# Mutating a nanobody against a SecC motif-containing protein

The target is a SecC motif-containing protein from Thiomicrospira.

Target sequence: MNPNTATTPEELMRSRYAAFERKDFDYLVMTETNPEPMDADTKVWLASLTWCRLEIISAQGQQVEFNAYHLEQGVPYCLHERSDFVQNAQGQWLYDKGEVERIKLTIGRNDPCICQSGKKFKKCCGA

Starting nanobody, numbered sequentially along its chain: QVQLQESGGGLVQAGGSLRLSCAASGRTSTIARMGWFRQAPGKEREFVAAVSFFSGSTYNADSVKGRFTISRDNAKNTVSLQMNSLKPEDTAVYYCAATNNMLRFSSSIDYWGQGTQVTVSS

Predicted complex (target, then binder):
Amino acid sequence: MNPNTATTPEELMRSRYAAFERKDFDYLVMTETNPEPMDADTKVWLASLTWCRLEIISAQGQQVEFNAYHLEQGVPYCLHERSDFVQNAQGQWLYDKGEVERIKLTIGRNDPCICQSGKKFKKCCGA
Amino acid sequence: QVQLQESGGGLVQAGGSLRLSCAASGRTSTIARMGWFRQAPGKEREFVAAVSFFSGSTYNADSVKGRFTISRDNAKNTVSLQMNSLKPEDTAVYYCAATNNMLRFSSSIDYWGQGTQVTVSS
């Protein structure tokens, strides 16, 4: 399990995105305020996602706004969140809460991929 | 802001059934999970059931498994709790709750309803 070494809310959010990609659910629990075990159905669902790109929209003070692009069963989505972060007594940054919205995307097979690789969707994340 | 409104509470005999509904209004597009807690007199509020708006998965407390079923109604921002085989120990105020947290429910409630009484007589 990777340690929490983030020195800013943005660094923490980027590390949490990496944990989503590698399916390190213990890291996700460890980096939230008031941690509780993640239920098995949520782990199965999260493990079924393919994460394509993180886009930081803004990072100011204790807040980060971002888009996290992913596929669920081949269908592309954008997860948009405005997240609040806090520090614990040891000064470590933790995810506190956020306003989350998930939007289904319309992307053609021959359109540029949402990961910004420069490839067509069908030859990249949509393969 | 999100507002939650419960309905469907009441008095029922043991072994009976009841269906609770909760409608969300306001900035509902940010809701990730909705569900129910309950509080019996003199006891702490306890988790009952929840549904994820992202995955569709449902989660029930052990004490109500096999008897209670949470579902989303055709309206995306409404959940229902079908309560079957009711027991006197199910008597409580039932609170609708919602969270913006995609991963968890119980420790991250952002919005609460006012509660609806369910009374199960022996």
């Amino acid at each position: 399990m990777n340690p929490n070494t983030a020195t800013t809310p943005e660094e923490l959010m980027r590390s949490r995105y990496a944990a989503f990609e590698r399916k390190d659910f213990d890291y996700l629990v460890m980096t939230e305020t008031n941690p509780e075990p993640m239920d098995a159905d949520t782990k199965v669902w999260l493990a079924s996602l393919t994460w394509c790109r993180l886009e930081i929209i803004s990072a100011q003070g204790q807040q980060v706004e971002f888009n996290a692009y992913h596929l669920e069963q081949g269908v592309p989505y954008c997860l948009h969140e405005r997240s609040d972060f806090v520090q614990n007594a040891q000064g470590q940054w933790l995810y506190d809460k956020g306003e989350v919205e998930r939007i289904k995307l319309t992307i053609g097979r021959n359109d540029p991929c949402i990961c910004q690789s420069g490839k067509k969707f069908k030859k990249c994340c949509g393969a | 802001q999100v507002q939650l409104q419960e309905s469907g509470g009441g008095l029922v005999q043991a072994g009976g059934s009841l269906r609770l509904s909760c409608a969300a209004s306001g900035r509902t597009s940010t809701i990730a999970r909705m569900g129910w807690f309950r509080q019996a007199p003199g006891k702490e509020r306890e988790f009952v059931a929840a549904v994820s708006f992202f995955s569709g998965s449902t989660y029930n407390a052990d004490s109500v498994k096999g008897r209670f079923t949470i579902s989303r109604d055709n309206a995306k921002n409404t959940v229902s709790l079908q309560m079957n085989s009711l027991k006197p120990e199910d008597t409580a105020v039932y609170y609708c709750a919602a969270t913006n947290n995609m991963l968890r429910f119980s420790s991250s409630i952002d919005y609460w309803g006012q509660g609806t009484q369910v009374t199960v007589s022996s």

All structures and binding effects described here are computed rather than measured.

## Trial 1

The binder takes R27N and S107K, and its predicted grip loosens greatly. In the starting design, our first parent, R27 in CDR1 forms a salt bridge with target E99, while S107 in CDR3 hydrogen-bonds to target E36. Asparagine cannot keep the salt bridge, but the variant has no reliable pose, and either mutation could be responsible.

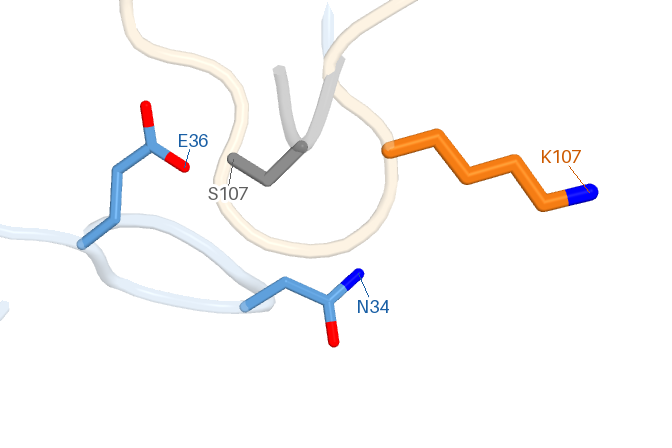
S107K overlaid on the parent's pose, with the old side chain gray, the new one orange and target N34 and E36 blue. In every panel, a dashed line is a polar contact in that particular model; the text counts only contacts that most of the models share.

## Trial 2

With R33L and N101L, the binder is predicted to rank far below the parent. R33 in CDR1 makes a salt bridge with target D39 and a hydrogen bond to target T42, and N101 in CDR3 hydrogen-bonds to target E32. Leucine side chains offer none of these polar interactions, which may explain why no convincing complex emerges.

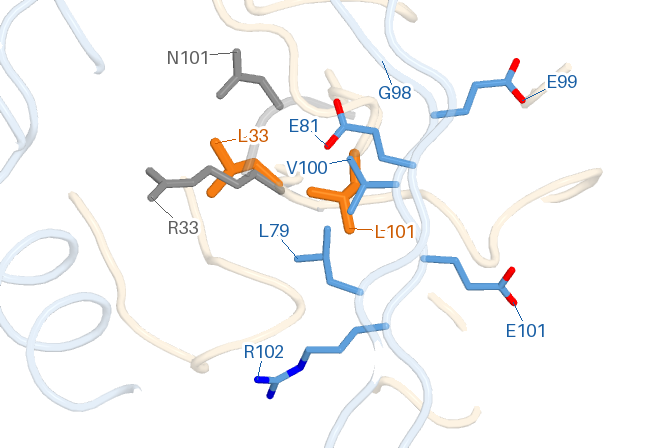
N101L and R33L overlaid on the parent's pose, with target residues including L79, E81 and E99.

## Trial 3

Next comes F54E, and predicted binding worsens sharply. The parent's F54, in CDR2, rests against target W45, V100 and R102. Glutamate could in principle pair with that arginine, yet the variant cannot be placed reliably, suggesting that the patch prefers a broad nonpolar ring to a charge.

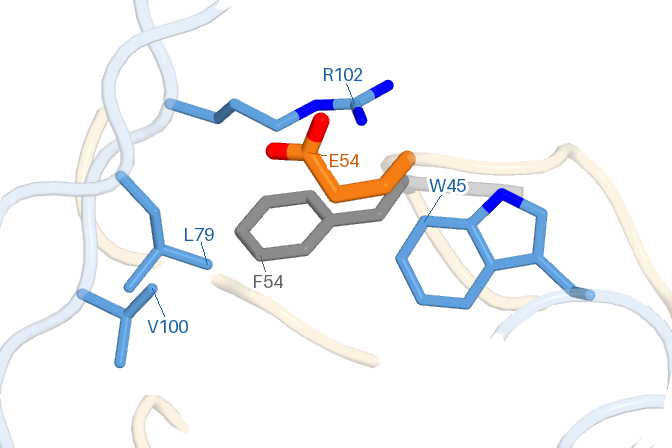
F54E overlaid on the parent's pose, with target W45, L79, V100 and R102.

## Trial 4

Under R33Q, F105L and S107T, computed affinity falls steeply, and the pose becomes uncertain. Glutamine lacks the charge that binder R33 offers target D39. In the parent's CDR3, F105 only grazes target E36, while S107 hydrogen-bonds to it. The missing charge is a plausible cause, though it is not isolated here.

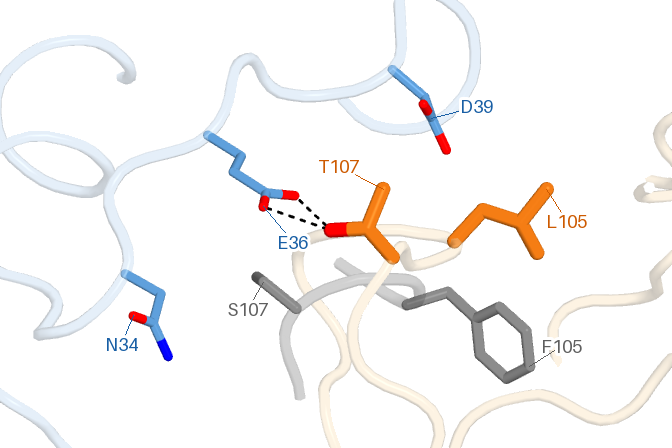
S107T and F105L, with target N34, E36 and D39.

## Trial 5

CDR3 is altered by T99S, R104L and S106T, and the modelled grip tightens. Binder position 99 makes no lasting contact before or after. R104 had a salt bridge with target E32 and a hydrogen bond to the backbone of target N34. Leucine gives these up, but still lies against target E32 and E36 and adds M38, a suitably nonpolar partner. Where S106 merely brushed target E36, T106 hydrogen-bonds to it through both backbone and side chain.

Nearby, binder F105 gains a backbone hydrogen bond to target E36, S107 trades its side-chain bond to that glutamate for packing against target N34, and M102 loses touch with target F20. The credit cannot be divided, and all three mutations pass into the new parent.

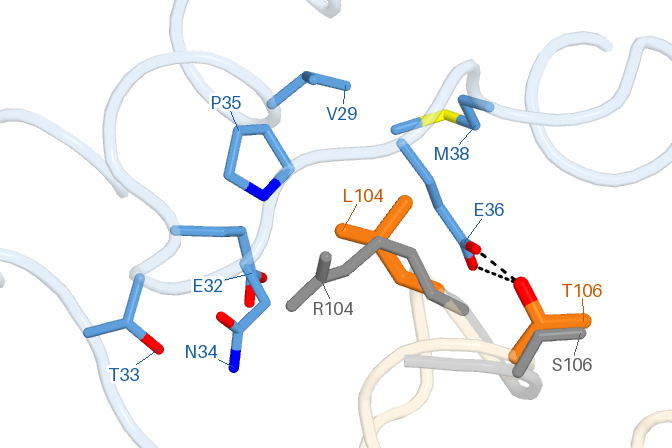
R104L and S106T, with target residues including E32, N34, E36 and M38.

## Trial 6

With Y59Q and L104P, the binder is expected to fall far behind the parent. Y59 in CDR2 had leaned on target D39, and L104 on target E32, E36 and M38. Proline restricts the backbone and may distort CDR3, but there is no dependable structure to confirm this.

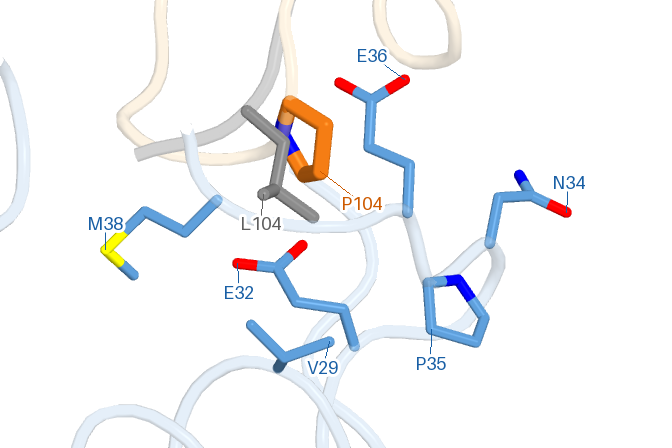
L104P overlaid on the parent's pose, with target residues including E32, E36 and M38.

## Trial 7

The mutation here is S107E, and predicted binding improves. Serine had packed against target N34 and hydrogen-bonded to its backbone. Glutamate instead lies along target E36, and its own backbone bonds to both residues. Binder M102 regains target F20, while F105 loses its backbone bond to target E36.

Charge alone would argue against placing one glutamate beside another, so the gain may come from how the loop settles. S107E is carried forward.

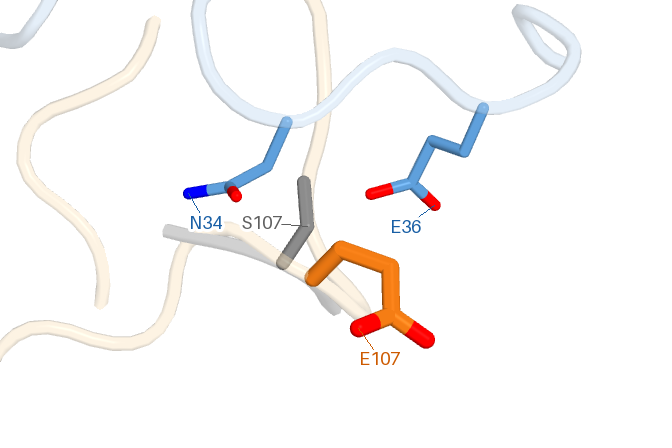
S107E, with target N34 and E36.

## Trial 8

Under S52N, computed affinity hardly moves. This CDR2 serine has no persistent contact, and the longer asparagine only just reaches target T42 and W45. So light a touch apparently adds little, and the parent keeps S52.

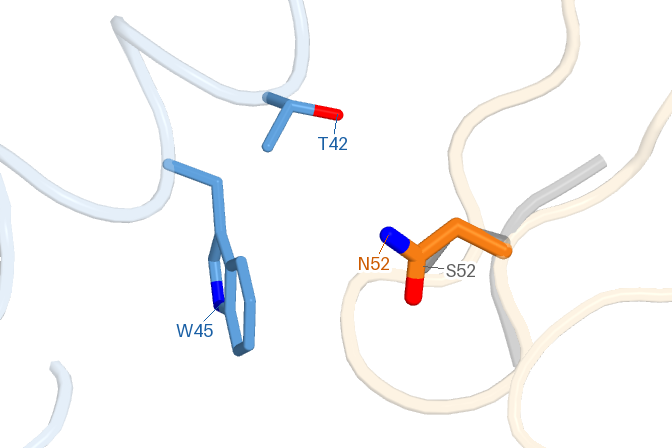
S52N, with target T42 and W45.

## Trial 9

The binder receives S57G, T58Y and F105Y, and its predicted hold weakens greatly. In the parent, S57 sits against target D41, T58 skims the same residue, and F105 skims target E36. Glycine could loosen CDR2, or either tyrosine could crowd its surroundings. Without a trustworthy pose, the cause stays open.

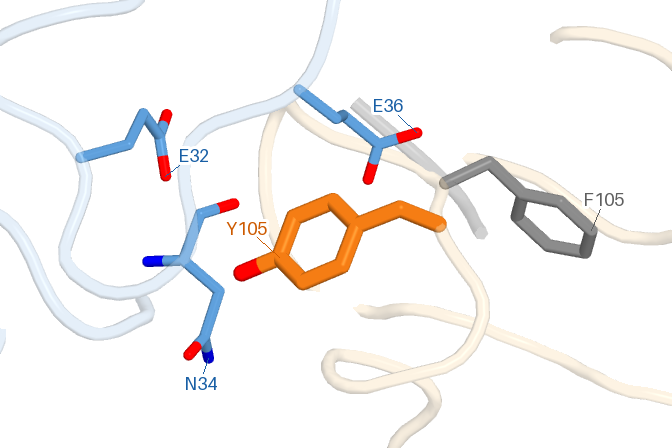
F105Y overlaid on the parent's pose, with target E32, N34 and E36.

## Trial 10

With R33H, the binder ranks far below the parent in the predictions and has no well-defined pose. Histidine is shorter than arginine and mostly neutral, so it probably cannot maintain the links to target D39 and T42. This single mutation supports the reading that losing R33 also hurt the leucine and glutamine variants.

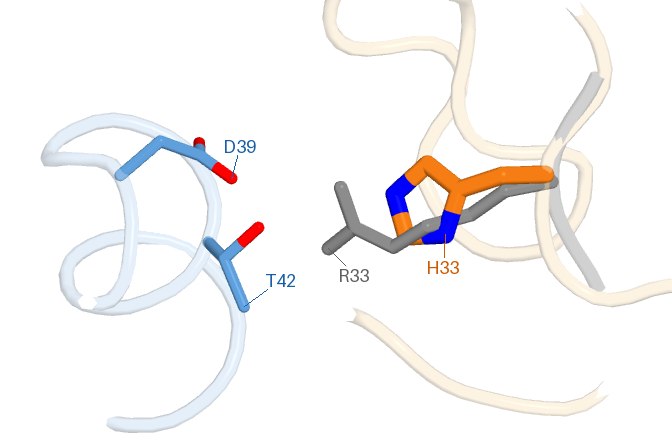
R33H overlaid on the parent's pose, with target D39 and T42.

## Trial 11

This trial concerns the reversion T106S, and modelled binding worsens greatly, leaving the pose uncertain. Binder T106 hydrogen-bonds to target E36, and serine retains the hydroxyl needed to do so. Threonine's extra methyl group may therefore help by holding this part of CDR3 in a favorable shape.

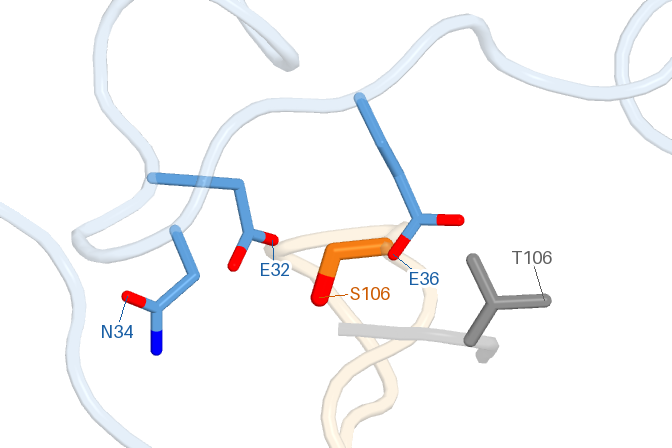
T106S overlaid on the parent's pose, with target E32, N34 and E36.

## Trial 12

Under R27L, expected affinity drops sharply, and no reliable complex is found. Leucine removes a positive charge from the vicinity of target R82, but also removes the salt bridge with target E99. The attraction seems to be worth more than any relief from repulsion.

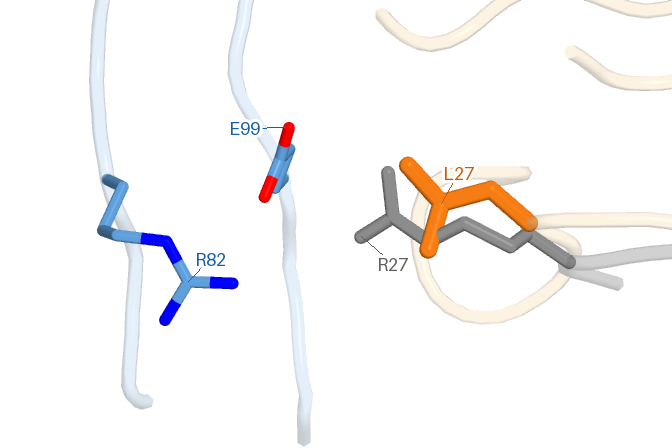
R27L, with target R82 and E99.

## Trial 13

The binder is changed by S29F and F105E, and its computed grip becomes much looser. Phenylalanine lacks the hydroxyl with which S29, in CDR1, bonds to target E101. Glutamate at binder position 105 brings negative charge near target E36. Either could hurt, and the pose is too uncertain to tell them apart.

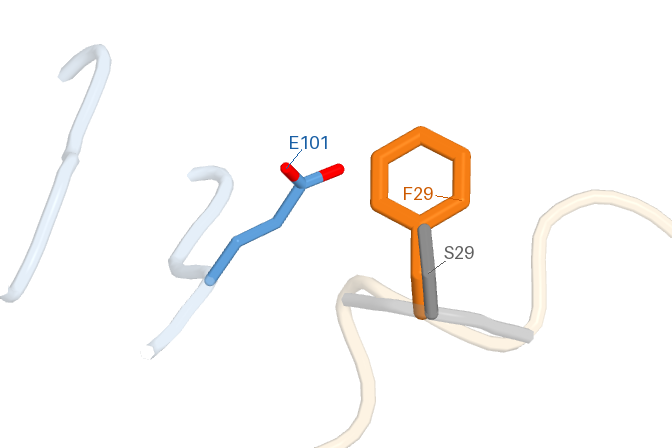
S29F overlaid on the parent's pose, with target E101.

## Trial 14

With L103I and F105S, the binder is predicted to trail the parent by a wide margin. L103 in CDR3 nestles among target F20, L28, M38 and L46, and isoleucine, which branches closer to the backbone, may fit this hydrophobic pocket poorly. Binder F105 scarcely meets the target but could support the loop. The variant gives no firm structure to settle the question.

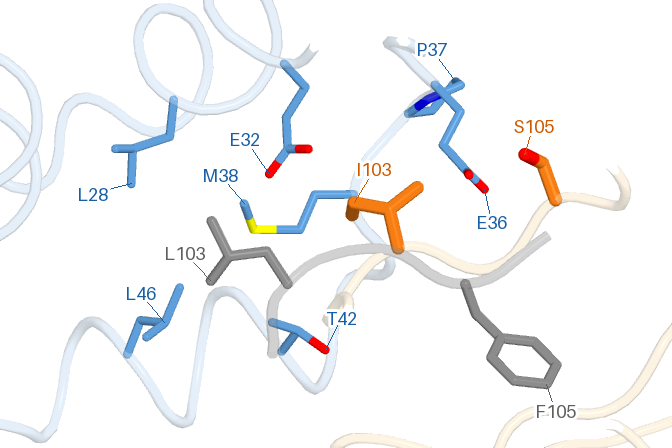
L103I and F105S overlaid on the parent's pose, with target residues including L28, E36, M38 and L46.

## Trial 15

Here the mutations are T30Y and Y59P, and predicted binding improves. In CDR1, T30 touched target E99, and the larger tyrosine spans target E99 and E101, although binder S29 loses its hydrogen bond to the latter. In CDR2, proline gives up the contact Y59 made with target D39.

The wider packing at position 30 is a plausible explanation, but proline might also help by stiffening the backbone. Both mutations join the parent.

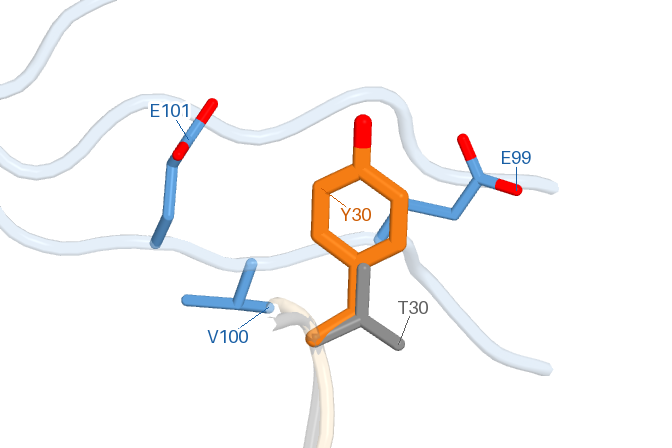
T30Y, with target E99, V100 and E101.

## Trial 16

Under Y30S, L104R and T106S, modelled affinity moves far downward. Binder S30 keeps target E99 but no longer reaches target E101. R104 restores the salt bridge with target E32 and bonds to the target backbone at N34 and E36. S106 keeps a side-chain hydrogen bond to target E36 but loses the backbone one, and binder E107 now sits close to that residue's like charge.

Arginine's added polar contacts are evidently no guarantee of a better design. The loss agrees with that of T106S alone, although the other mutations may contribute.

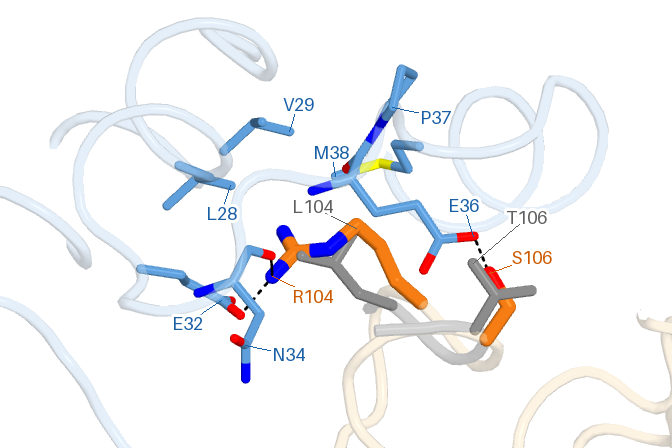
L104R and T106S, with target residues including E32, N34, E36 and M38.

## Trial 17

The binder acquires F54L, L103V and S108G, and its predicted grip slackens greatly. L54 still meets target W45 and R102. The shorter V103 keeps target F20 but loses L28, M38 and L46, while G108 gives up faint contacts with target N34 and E36. Binder L104 also loses target M38, and E107 settles against target N34, with its charge close to target E36.

An underfilled pocket around position 103 is the most visible change and a likely cause, though valine is not tested alone.

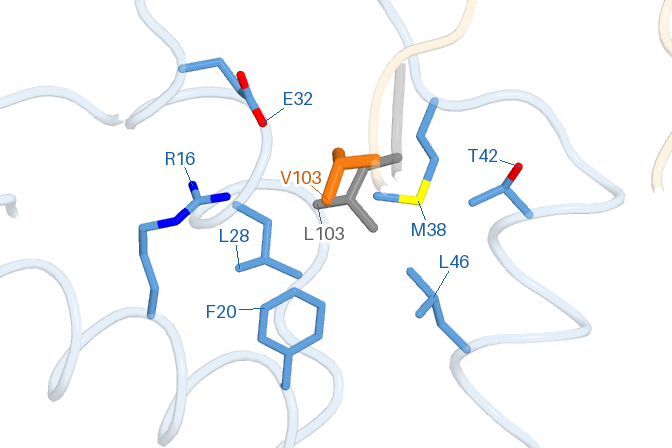
L103V, with target residues including F20, L28, M38 and L46.

## Trial 18

With R27S and S55K, the binder is expected to rank far beneath the parent, and its placement is unresolved. Serine at position 27 cannot form the salt bridge with target E99, which fits the asparagine and leucine results. In CDR2, a long, charged lysine replaces the small S55 against target W45 and may add a penalty of its own.

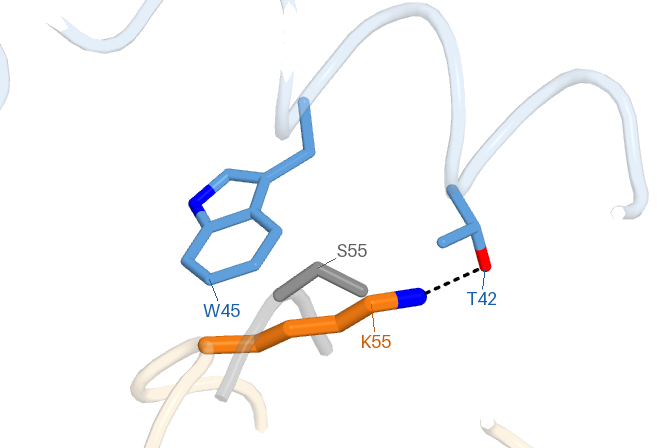
S55K, with target T42 and W45.

## The resulting design

The best design comes from trial 15 and carries T30Y, Y59P, T99S, R104L, S106T and S107E. It is predicted to bind far better than the starting nanobody, and its interface is modelled with confidence.

Final sequence: QVQLQESGGGLVQAGGSLRLSCAASGRTSYIARMGWFRQAPGKEREFVAAVSFFSGSTPNADSVKGRFTISRDNAKNTVSLQMNSLKPEDTAVYYCAASNNMLLFTESIDYWGQGTQVTVSS

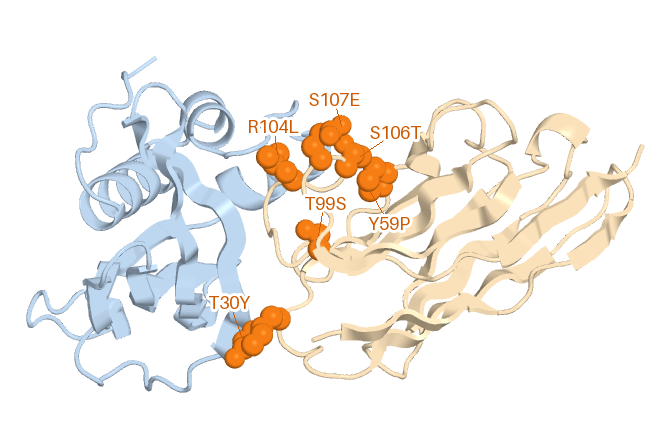
The final complex, with the target pale blue, the binder pale orange and the side chains that differ from the start as orange spheres.

## What this target wants from a binder

In CDR1, the predictions favor arginines at 27 and 33, paired with target E99 and D39 respectively. Tyrosine at 30 lies across target E99 and E101, though its benefit is seen only together with Y59P. In CDR2, they favor phenylalanine at 54 against target W45 and R102, with the small S55 and S57 touching target W45 and D41.

In CDR3, the favored design has a hydrophobic center. M102 meets target F20, W45 and L79, L103 fills the pocket of target F20, L28, M38 and L46, and L104 also reaches target M38. Polar residues flank this center: N101 bonds to target E32, while T106 and E107 engage target E36. Single mutations support threonine over serine at 106 and glutamate over serine at 107.

The predictions argue against removing either arginine or putting an acid at 54. Less directly, because other mutations came along, they discourage shortening or reshaping L103 and placing proline at 104. Although this face of the target is acidic, they favor positive charge at particular sites rather than everywhere, with close packing and backbone hydrogen bonds doing much of the work along CDR3.